The target is an acyl carrier protein from an unclassified Roseateles: MTETSSTLREILAEAMGINTSGFGAHTLLLGVVPELDSMSVMEVVMALEQRFEIDLADDELDASVFVSFGSLERYLLRRLQMGNKAALA

The starting design is a 93-residue minibinder: MKKEIEKLEELFEAVKKTAEEEAENFSGNTDSLRDFFEKFQKNLSYLREEIIKEAETFDDKDREKFLKLAELLREIVNIEFEELLKELMKKMQ

Predicted complex (target, then binder):
């Protein structure tokens, strides 16, 4: 699971163009870190699907997910635990 | 998915740039603030129409994802707009 956090920090760093090595569960993001905006969120979403092989259309994804690094982590872990072959290959 | 994201970036970036340009022309009075707000709402309405039209170019699965991402981006752009409004209000005399 720390590997998930490290990958998420990399995704955020690439999307926002900043150093995220110090991001932890309480780090506030949307509305606080100006580099996280409507454009960089699009890059984050694309990277999450590519790196974690999940389909974000299968579940709720709204702005509250991006409030903090912790909320984004929890969303991602929940999706990975749901993870599934979902009945369909 | 990249195609959906690229189209959304194009559409939302245009609205965002227009709002930033209009904020640079802000005159610091109530009429200018109202004009800014009304123009932004009008541009969001046009964006909504463009999103619906673009959604028809995707198959059912991709269309659903496109629309969900568009709604997420709309929420975030509204937050950005509210922050911009707060900054303009600080400039009012």
């Amino acid at each position: 699971m720390t590997e998930t956090s490290s990958t998420l920090r990399e995704i955020l760093a690439e999307a926002m163009g900043i150093n995220t090595s110090g991001f932890g569960a309480h780090t506030l993001l949307l509305g606080v870190v100006p580099e996280l905006d409507s454009m960089s969120v699009m890059e984050v979403v694309m990277a999450l699907e590519q790196r974690f092989e999940i389909d974000l259309a299968d579940d709720e994804l709204d702005a509250s997910v991006f409030v903090s690094f912790g909320s984004l982590e929890r969303y991602l872990l929940r999706r990975l635990q749901m993870g599934n072959k979902a009945a369909l290959a | 998915m990249k195609k959906e994201i690229e189209k959304l970036e194009e559409l939302f970036e245009a609205v965002k740039k227009t709002a930033e340009e209009e904020a640079e022309n802000f005159s610091g009075n109530t009429d200018s603030l109202r004009d800014f707000f009304e123009k932004f709402q009008k541009n969001l309405s046009y964006l909504r129409e463009e999103i619906i039209k673009e959604a028809e170019t995707f198959d059912d699965k991709d269309r659903e994802k496109f629309l969900k991402l568009a709604e997420l981006l709309r929420e975030i752009v509204n937050i950005e707009f509210e922050e911009l409004l707060k900054e303009l209000m600080k400039k009012m005399q």

The site on the target is a hydrophobic patch (Leu30, Met39, Val41, Met42, Val45, Met46, Leu61, Phe66) flanked by Ser38 and acidic residues such as Asp37, Glu49, Asp55 and Asp62. The binder meets it with its first and third helices. Every structure and every effect on binding here is computed, not measured. Swaps are always made in the binder, on the best design so far, called the incumbent.

Does Glu13→Val + Ile76→Arg sacrifice binding strength?

Yes, predicted strength falls sharply, and the starting design stays. The binder's Glu13 rests on target Met39, and its Ile76 on Leu30, Ser38 and Val41, but the new design cannot be placed reliably. A long, charged arginine probably suits that largely nonpolar spot poorly, though neither swap is tested alone.

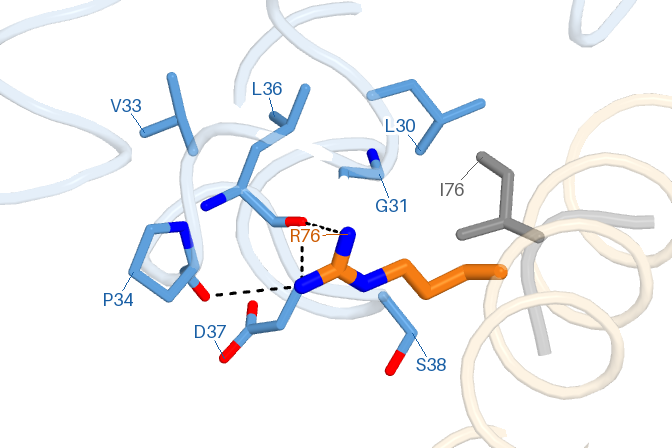
Ile76→Arg near target Leu30, Asp37 and Ser38, with the old side chain gray, the new one orange and target residues blue. Dashes in these pictures mark polar contacts in a single prediction; the discussion ignores those that don't recur across predictions.

Is Lys68→Asn a gain, a loss or neutral for binding?

Neutral, as modelled, so it is not kept. Asparagine preserves lysine's hydrogen bond to the backbone of target Ala57 and leans on Asp58 instead of Ala57. Either polar side chain seems to serve.

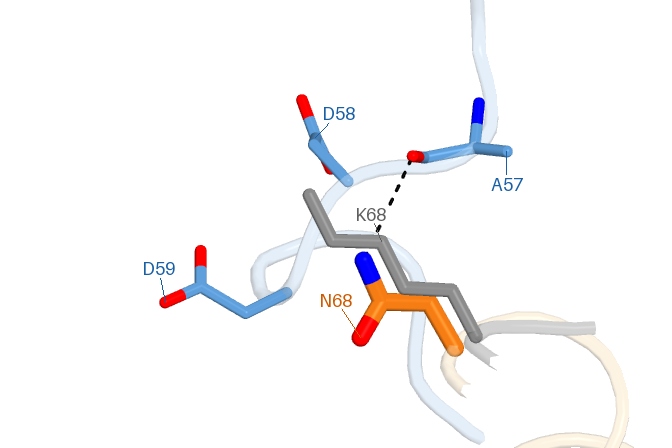
Lys68→Asn beside target Ala57, Asp58 and Asp59.

Does Glu13→Arg + Lys65→Arg + Ile76→Val reduce the binder's affinity for the target?

No, predicted affinity increases, and this becomes the incumbent. Arg13 still touches target Met39, Arg65 keeps the salt bridge to target Glu49 but not Asp55, and Val76 adds target Asp37 to isoleucine's contacts. Trading a negative charge for a positive one may suit this acidic protein, but the credit belongs to the trio.

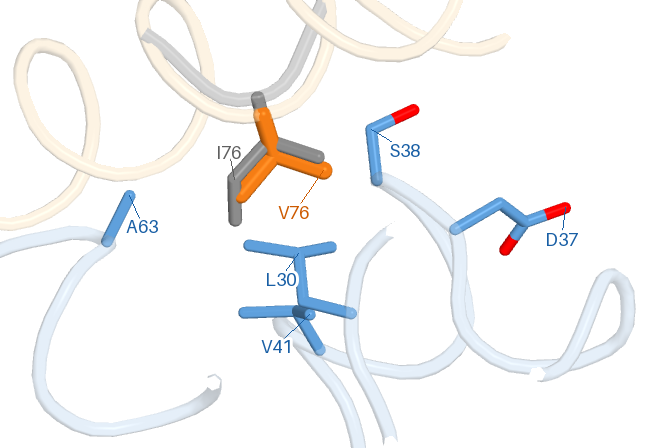
Ile76→Val among target Leu30, Asp37, Ser38 and Val41.

Does Glu64→Ile + Glu80→Asn raise binding?

It doesn't; predicted binding is far lower, with no dependable bound structure. In the incumbent, Glu64 only grazes target Ala57, whereas Glu80 hydrogen-bonds to both the backbone and side chain of target Ser38. That makes the shorter, neutral Asn80 the likelier cause.

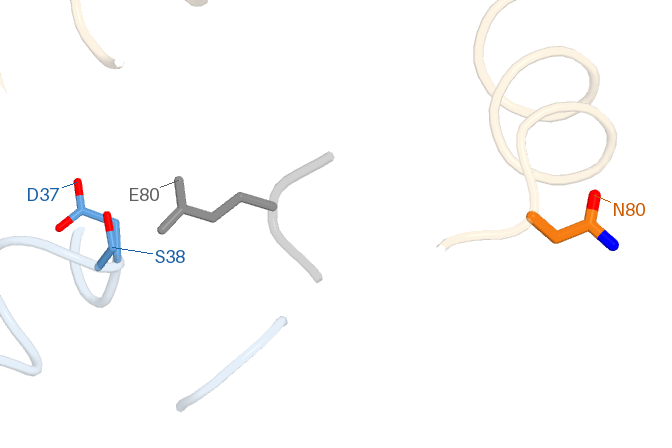
Glu80→Asn, overlaid on the incumbent's pose, by target Asp37 and Ser38.

Is Leu8→Phe + Lys61→Glu + Glu80→Met likely to strengthen binding?

No, it is predicted to weaken it greatly, and the binder's placement becomes uncertain. Three interactions are at stake: Leu8 against target Met42, Lys61's salt bridge with target Asp55, and Glu80's hydrogen bonds to target Ser38. Crowding, charge repulsion and lost hydrogen bonding could each contribute.

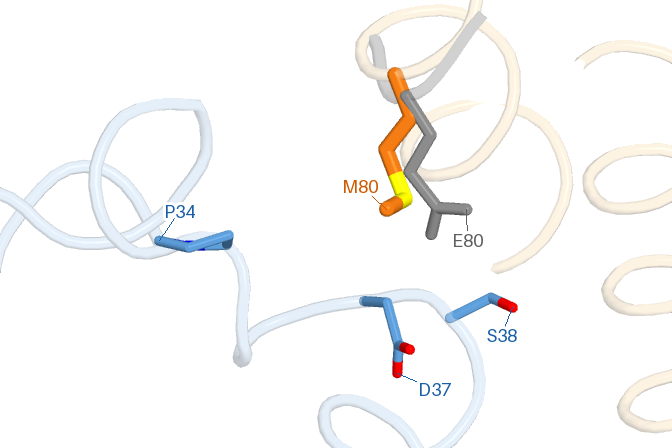
Glu80→Met near target Pro34, Asp37 and Ser38.

Does Leu72→His cost binding strength?

Yes, the computed cost is large, and no convincing complex emerges. The binder's Leu72 nestles among target Val41, Leu61, Asp62 and Phe66. This swap stands alone, so the position clearly matters, presumably because a flat, polar ring fits that mostly greasy pocket poorly.

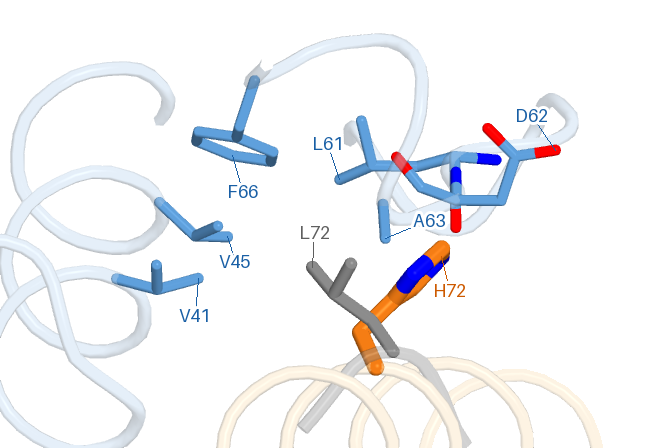
Leu72→His, overlaid on the incumbent's pose, among target Val41, Leu61 and Phe66.

Does Arg13→Ala count as a gain, a loss or neutral?

A predicted loss. Alanine still touches target Met39, but the binder's Phe12 loses contact with that methionine, and its Leu69 with target Val45. Arginine's length or positive charge appears to help here.

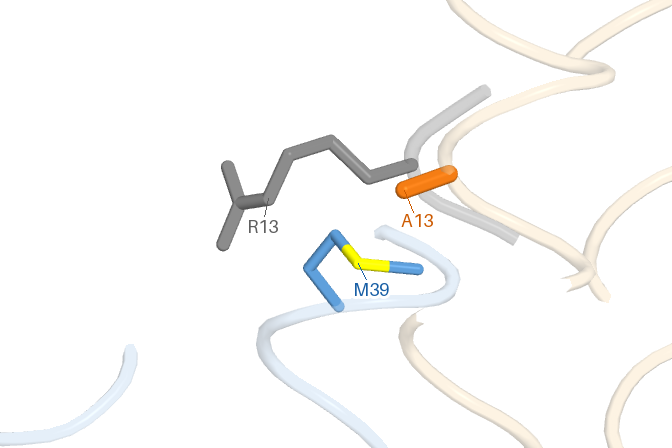
Arg13→Ala next to target Met39.

Does Leu72→Tyr + Leu73→Ile reduce affinity?

Yes, expected affinity drops steeply, leaving no trustworthy arrangement to inspect. Both leucines touch target Val41, and Leu73 also meets target Ser38 and Met42. Tyrosine may be too bulky for Leu72's pocket, though the differently branched isoleucine could share the blame.

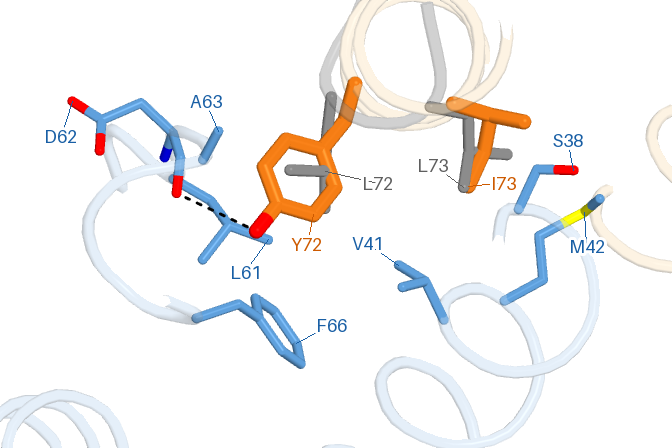
Leu72→Tyr + Leu73→Ile facing target Val41, Met42, Leu61 and Phe66.

Does Lys16→Glu + Lys68→Asn raise binding?

It does in the prediction, and both swaps enter the incumbent. Position 16 gives up a salt bridge with target Asp37 and, despite now sharing its charge, hydrogen-bonds to the backbone and side chain of target Ser38. Asn68 retains the bond to target Ala57 and also touches Asp58. Since Lys68→Asn alone is neutral in the starting design, Glu16 is the more plausible source of the gain.

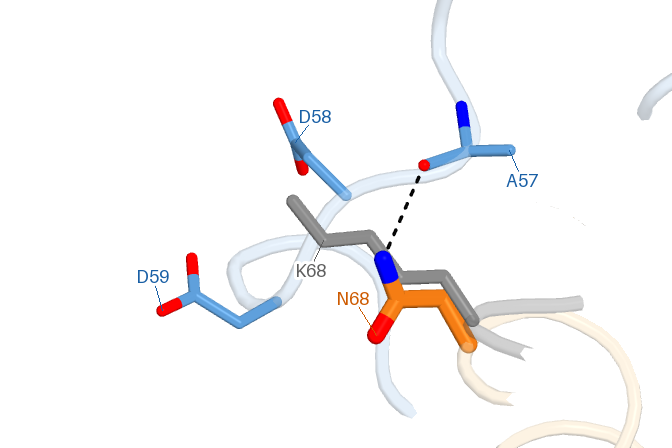
Lys68→Asn along the target loop of Ala57, Asp58 and Asp59.

Is Ile5→Thr + Glu16→Ile + Leu69→Phe likely to strengthen binding?

No, modelled binding weakens. Thr5 keeps touching target Met42 and Met46, and Phe69 adds contacts with target Met42 and Val45, but Ile16 loses the hydrogen bonds to target Ser38. The binder's Leu8 and Leu73 also lose packing, so the ring's new contacts apparently fail to compensate.

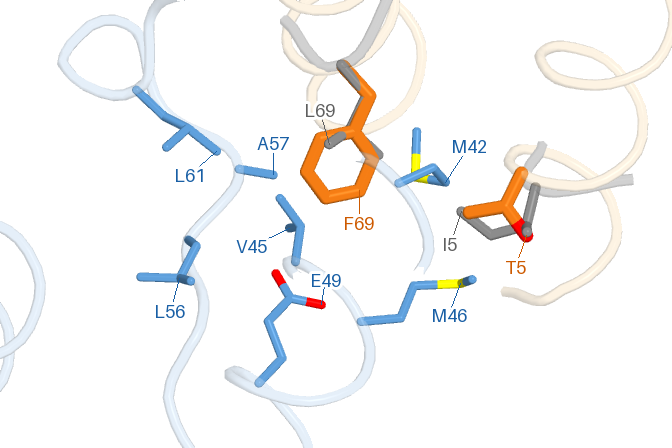
Leu69→Phe + Ile5→Thr around target Met42, Val45, Met46 and Ala57.

Does Asn68→Asp + Leu73→Met + Glu83→Gln sacrifice binding strength?

Yes, a great deal of predicted strength goes. Asp68 loses the backbone bond to target Ala57 and puts a negative charge beside target Asp58. Met73 lacks leucine's contact with target Val41, while Gln83 stays against target Gly31, so suspicion falls on the first two swaps.

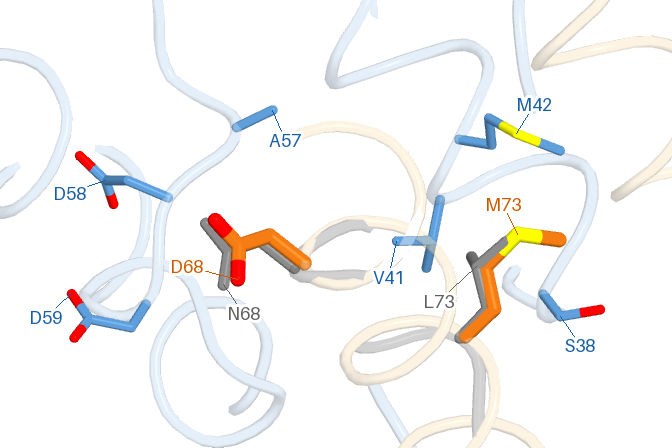
Leu73→Met + Asn68→Asp with target Val41, Met42, Ala57 and Asp58.

Is Leu72→Lys + Leu73→Ile a gain, a loss or neutral?

A large computed loss, with no clear binding position. Lysine would bring a charge to where Leu72 meets target Val41, Leu61 and Phe66, and burying a charge is usually costly. The part played by Ile73 is again unresolved.

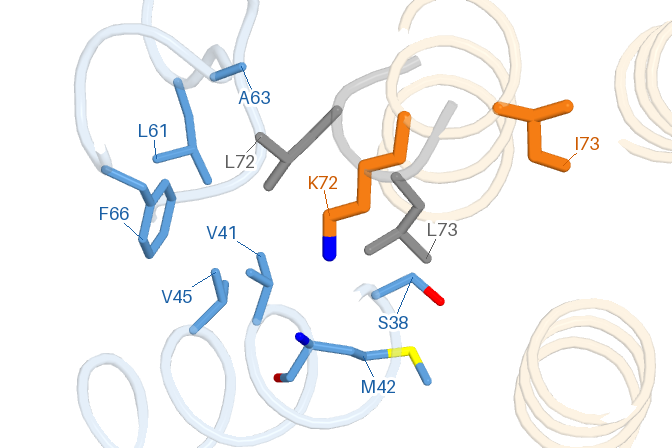
Leu72→Lys + Leu73→Ile, overlaid on the incumbent's pose, by target Val41, Met42, Leu61 and Phe66.

Does Glu16→Gln + Asn68→His + Glu80→Gln reduce affinity?

Yes, predicted affinity decreases greatly. His68 gains backbone hydrogen bonds to target Leu56, Asp58 and Leu61 in place of Ala57, yet both glutamines lose the bond to the backbone of target Ser38. A carboxylate is generally the stronger acceptor for a backbone NH, which may outweigh histidine's additions.

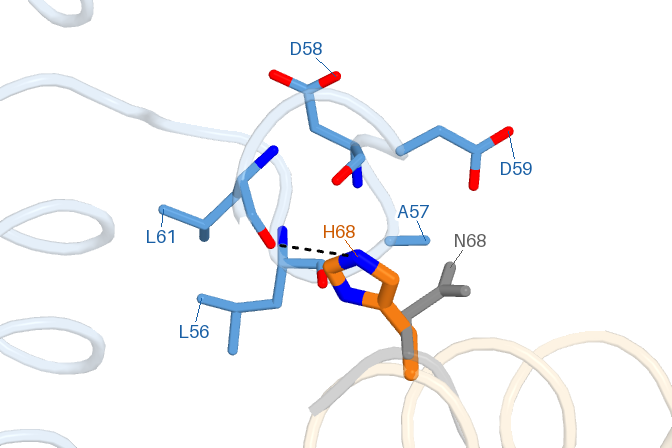
Asn68→His beside target Leu56, Ala57, Asp58 and Leu61.

Does Glu75→Ile + Glu83→Gln raise binding?

It doesn't; it lowers modelled binding. Ile75 still lies against target Ala63 but cannot make glutamate's hydrogen bond to its backbone. Gln83 gains a bond to the backbone of target Gly31, seemingly too little in return.

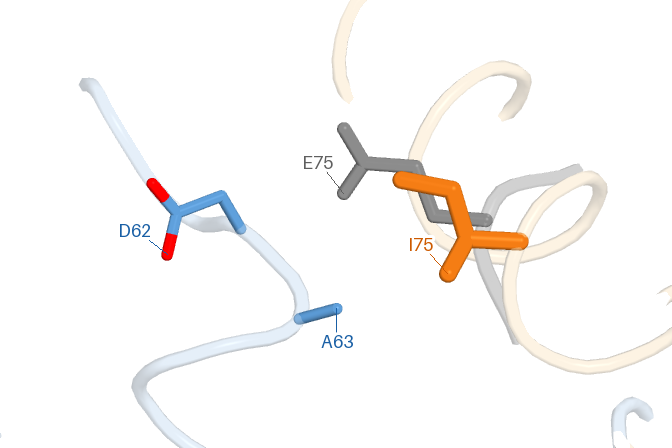
Glu75→Ile near target Asp62 and Ala63.

Is Glu75→Asp + Glu80→Asp + Glu83→Trp likely to strengthen binding?

No, binding is expected to be far weaker, and the complex is no longer reliably modelled. The shorter aspartates may fail to reach the backbone of target Ala63 and Ser38, and tryptophan may crowd target Gly31, where Glu83 rests.

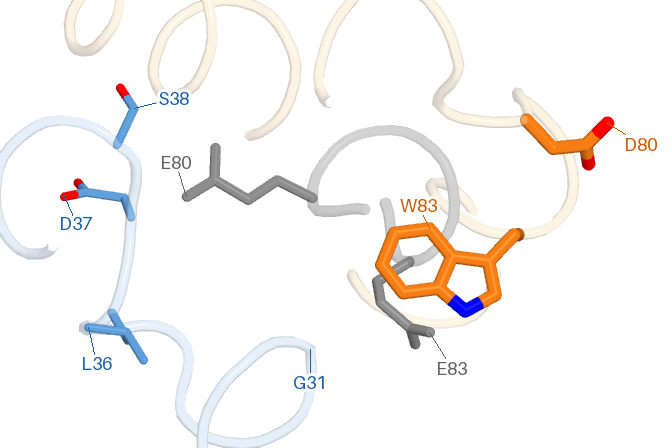
Glu80→Asp + Glu83→Trp, overlaid on the incumbent's pose, near target Gly31, Asp37 and Ser38.

Does Leu69→Tyr give up binding strength?

Yes, predicted strength declines. Leucine touches only target Ala57, while tyrosine also reaches Met42 and hydrogen-bonds to Glu49. However, the binder's Arg65 loses its salt bridge to target Glu49, and its Leu8 and Asn68 lose packing against Met42 and Ala57, respectively. The ring seems to take its neighbours' partners.

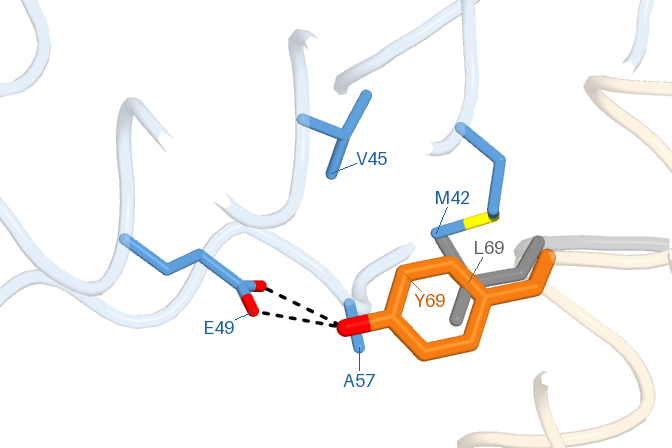
Leu69→Tyr among target Met42, Val45, Glu49 and Ala57.

Is Glu71→Lys a gain, a loss or neutral?

A predicted gain, and the swap is carried forward. Glu71 has no lasting contact with the target and Lys71 merely brushes target Asp62, so direct contacts do not explain it. Longer-range attraction to the acidic surface is a possibility.

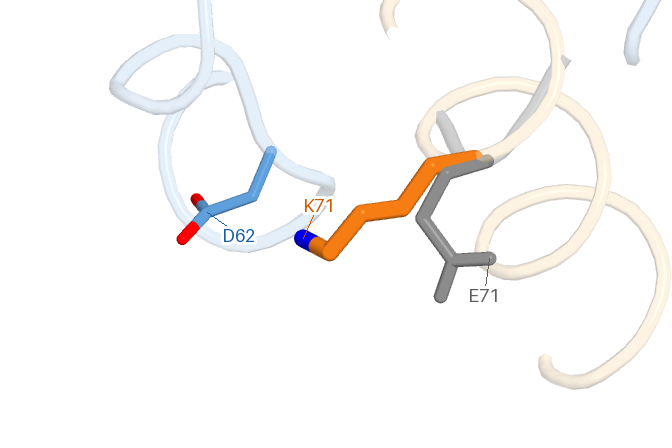
Glu71→Lys near target Asp62.

With Lys71 in place, does Leu69→Tyr reduce affinity?

Yes, computed affinity falls sharply, and the incumbent stands. Tyrosine again reaches target Met42 and Glu49, but now the binder's Leu73 loses packing against target Val41, and its Glu75 against Ala63. Bulk here again appears to disturb the surrounding fit.

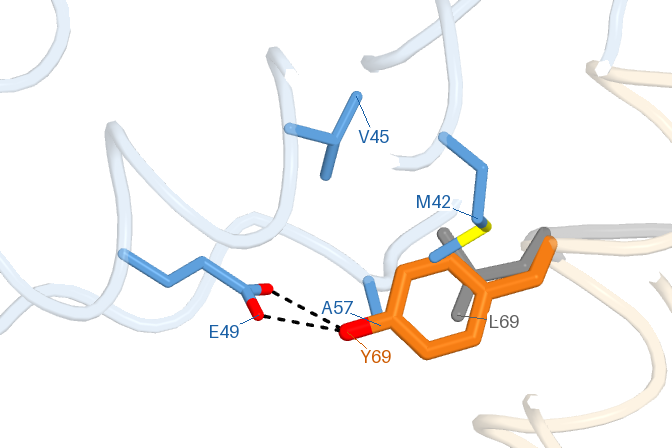
Leu69→Tyr with target Met42, Val45, Glu49 and Ala57.

Which design comes out best overall?

The one carrying Glu13→Arg + Lys16→Glu + Lys65→Arg + Lys68→Asn + Glu71→Lys + Ile76→Val. It is predicted to bind far better than the start, through a confidently modelled interface.

Its sequence is: MKKEIEKLEELFRAVEKTAEEEAENFSGNTDSLRDFFEKFQKNLSYLREEIIKEAETFDDKDRERFLNLAKLLREVVNIEFEELLKELMKKMQ

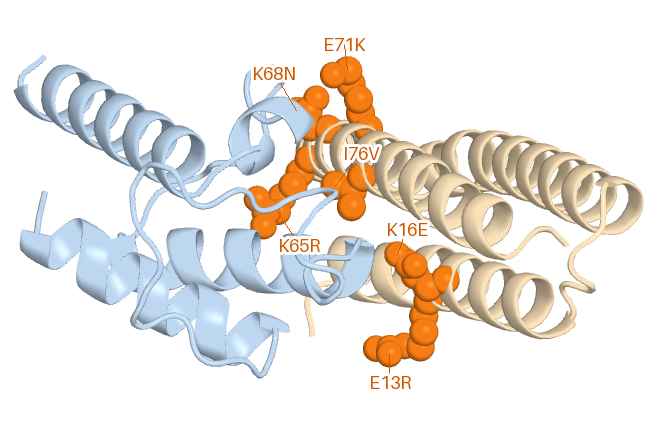
The final complex, with the target pale blue, the binder pale orange and side chains that differ from the start as orange spheres.

What does this target want from a binder?

The predictions favor an aliphatic core on the binder's third helix: Leu72 against target Val41, Leu61 and Phe66, Leu73 against target Val41 and Met42, and a compact Val76 by target Leu30. The evidence is firmest for Leu72, the only one of these swapped alone.

Around that core they favor hydrogen bonds to the target's backbone, from the binder's Glu16 to Ser38, Asn68 to Ala57 and Glu75 to Ala63. Glu80 also seems worth keeping: although its bonds to target Ser38 are absent from the final model, every design that replaces it, always alongside other swaps, fares far worse. Positive side chains appear to suit binder positions 13, 65 and 71, with Arg65 bridging to target Glu49 and Asp55 in the final design.

They disfavor polar, charged or bulky replacements in the core, aromatic rings at binder position 69, and new contacts made at the expense of existing ones.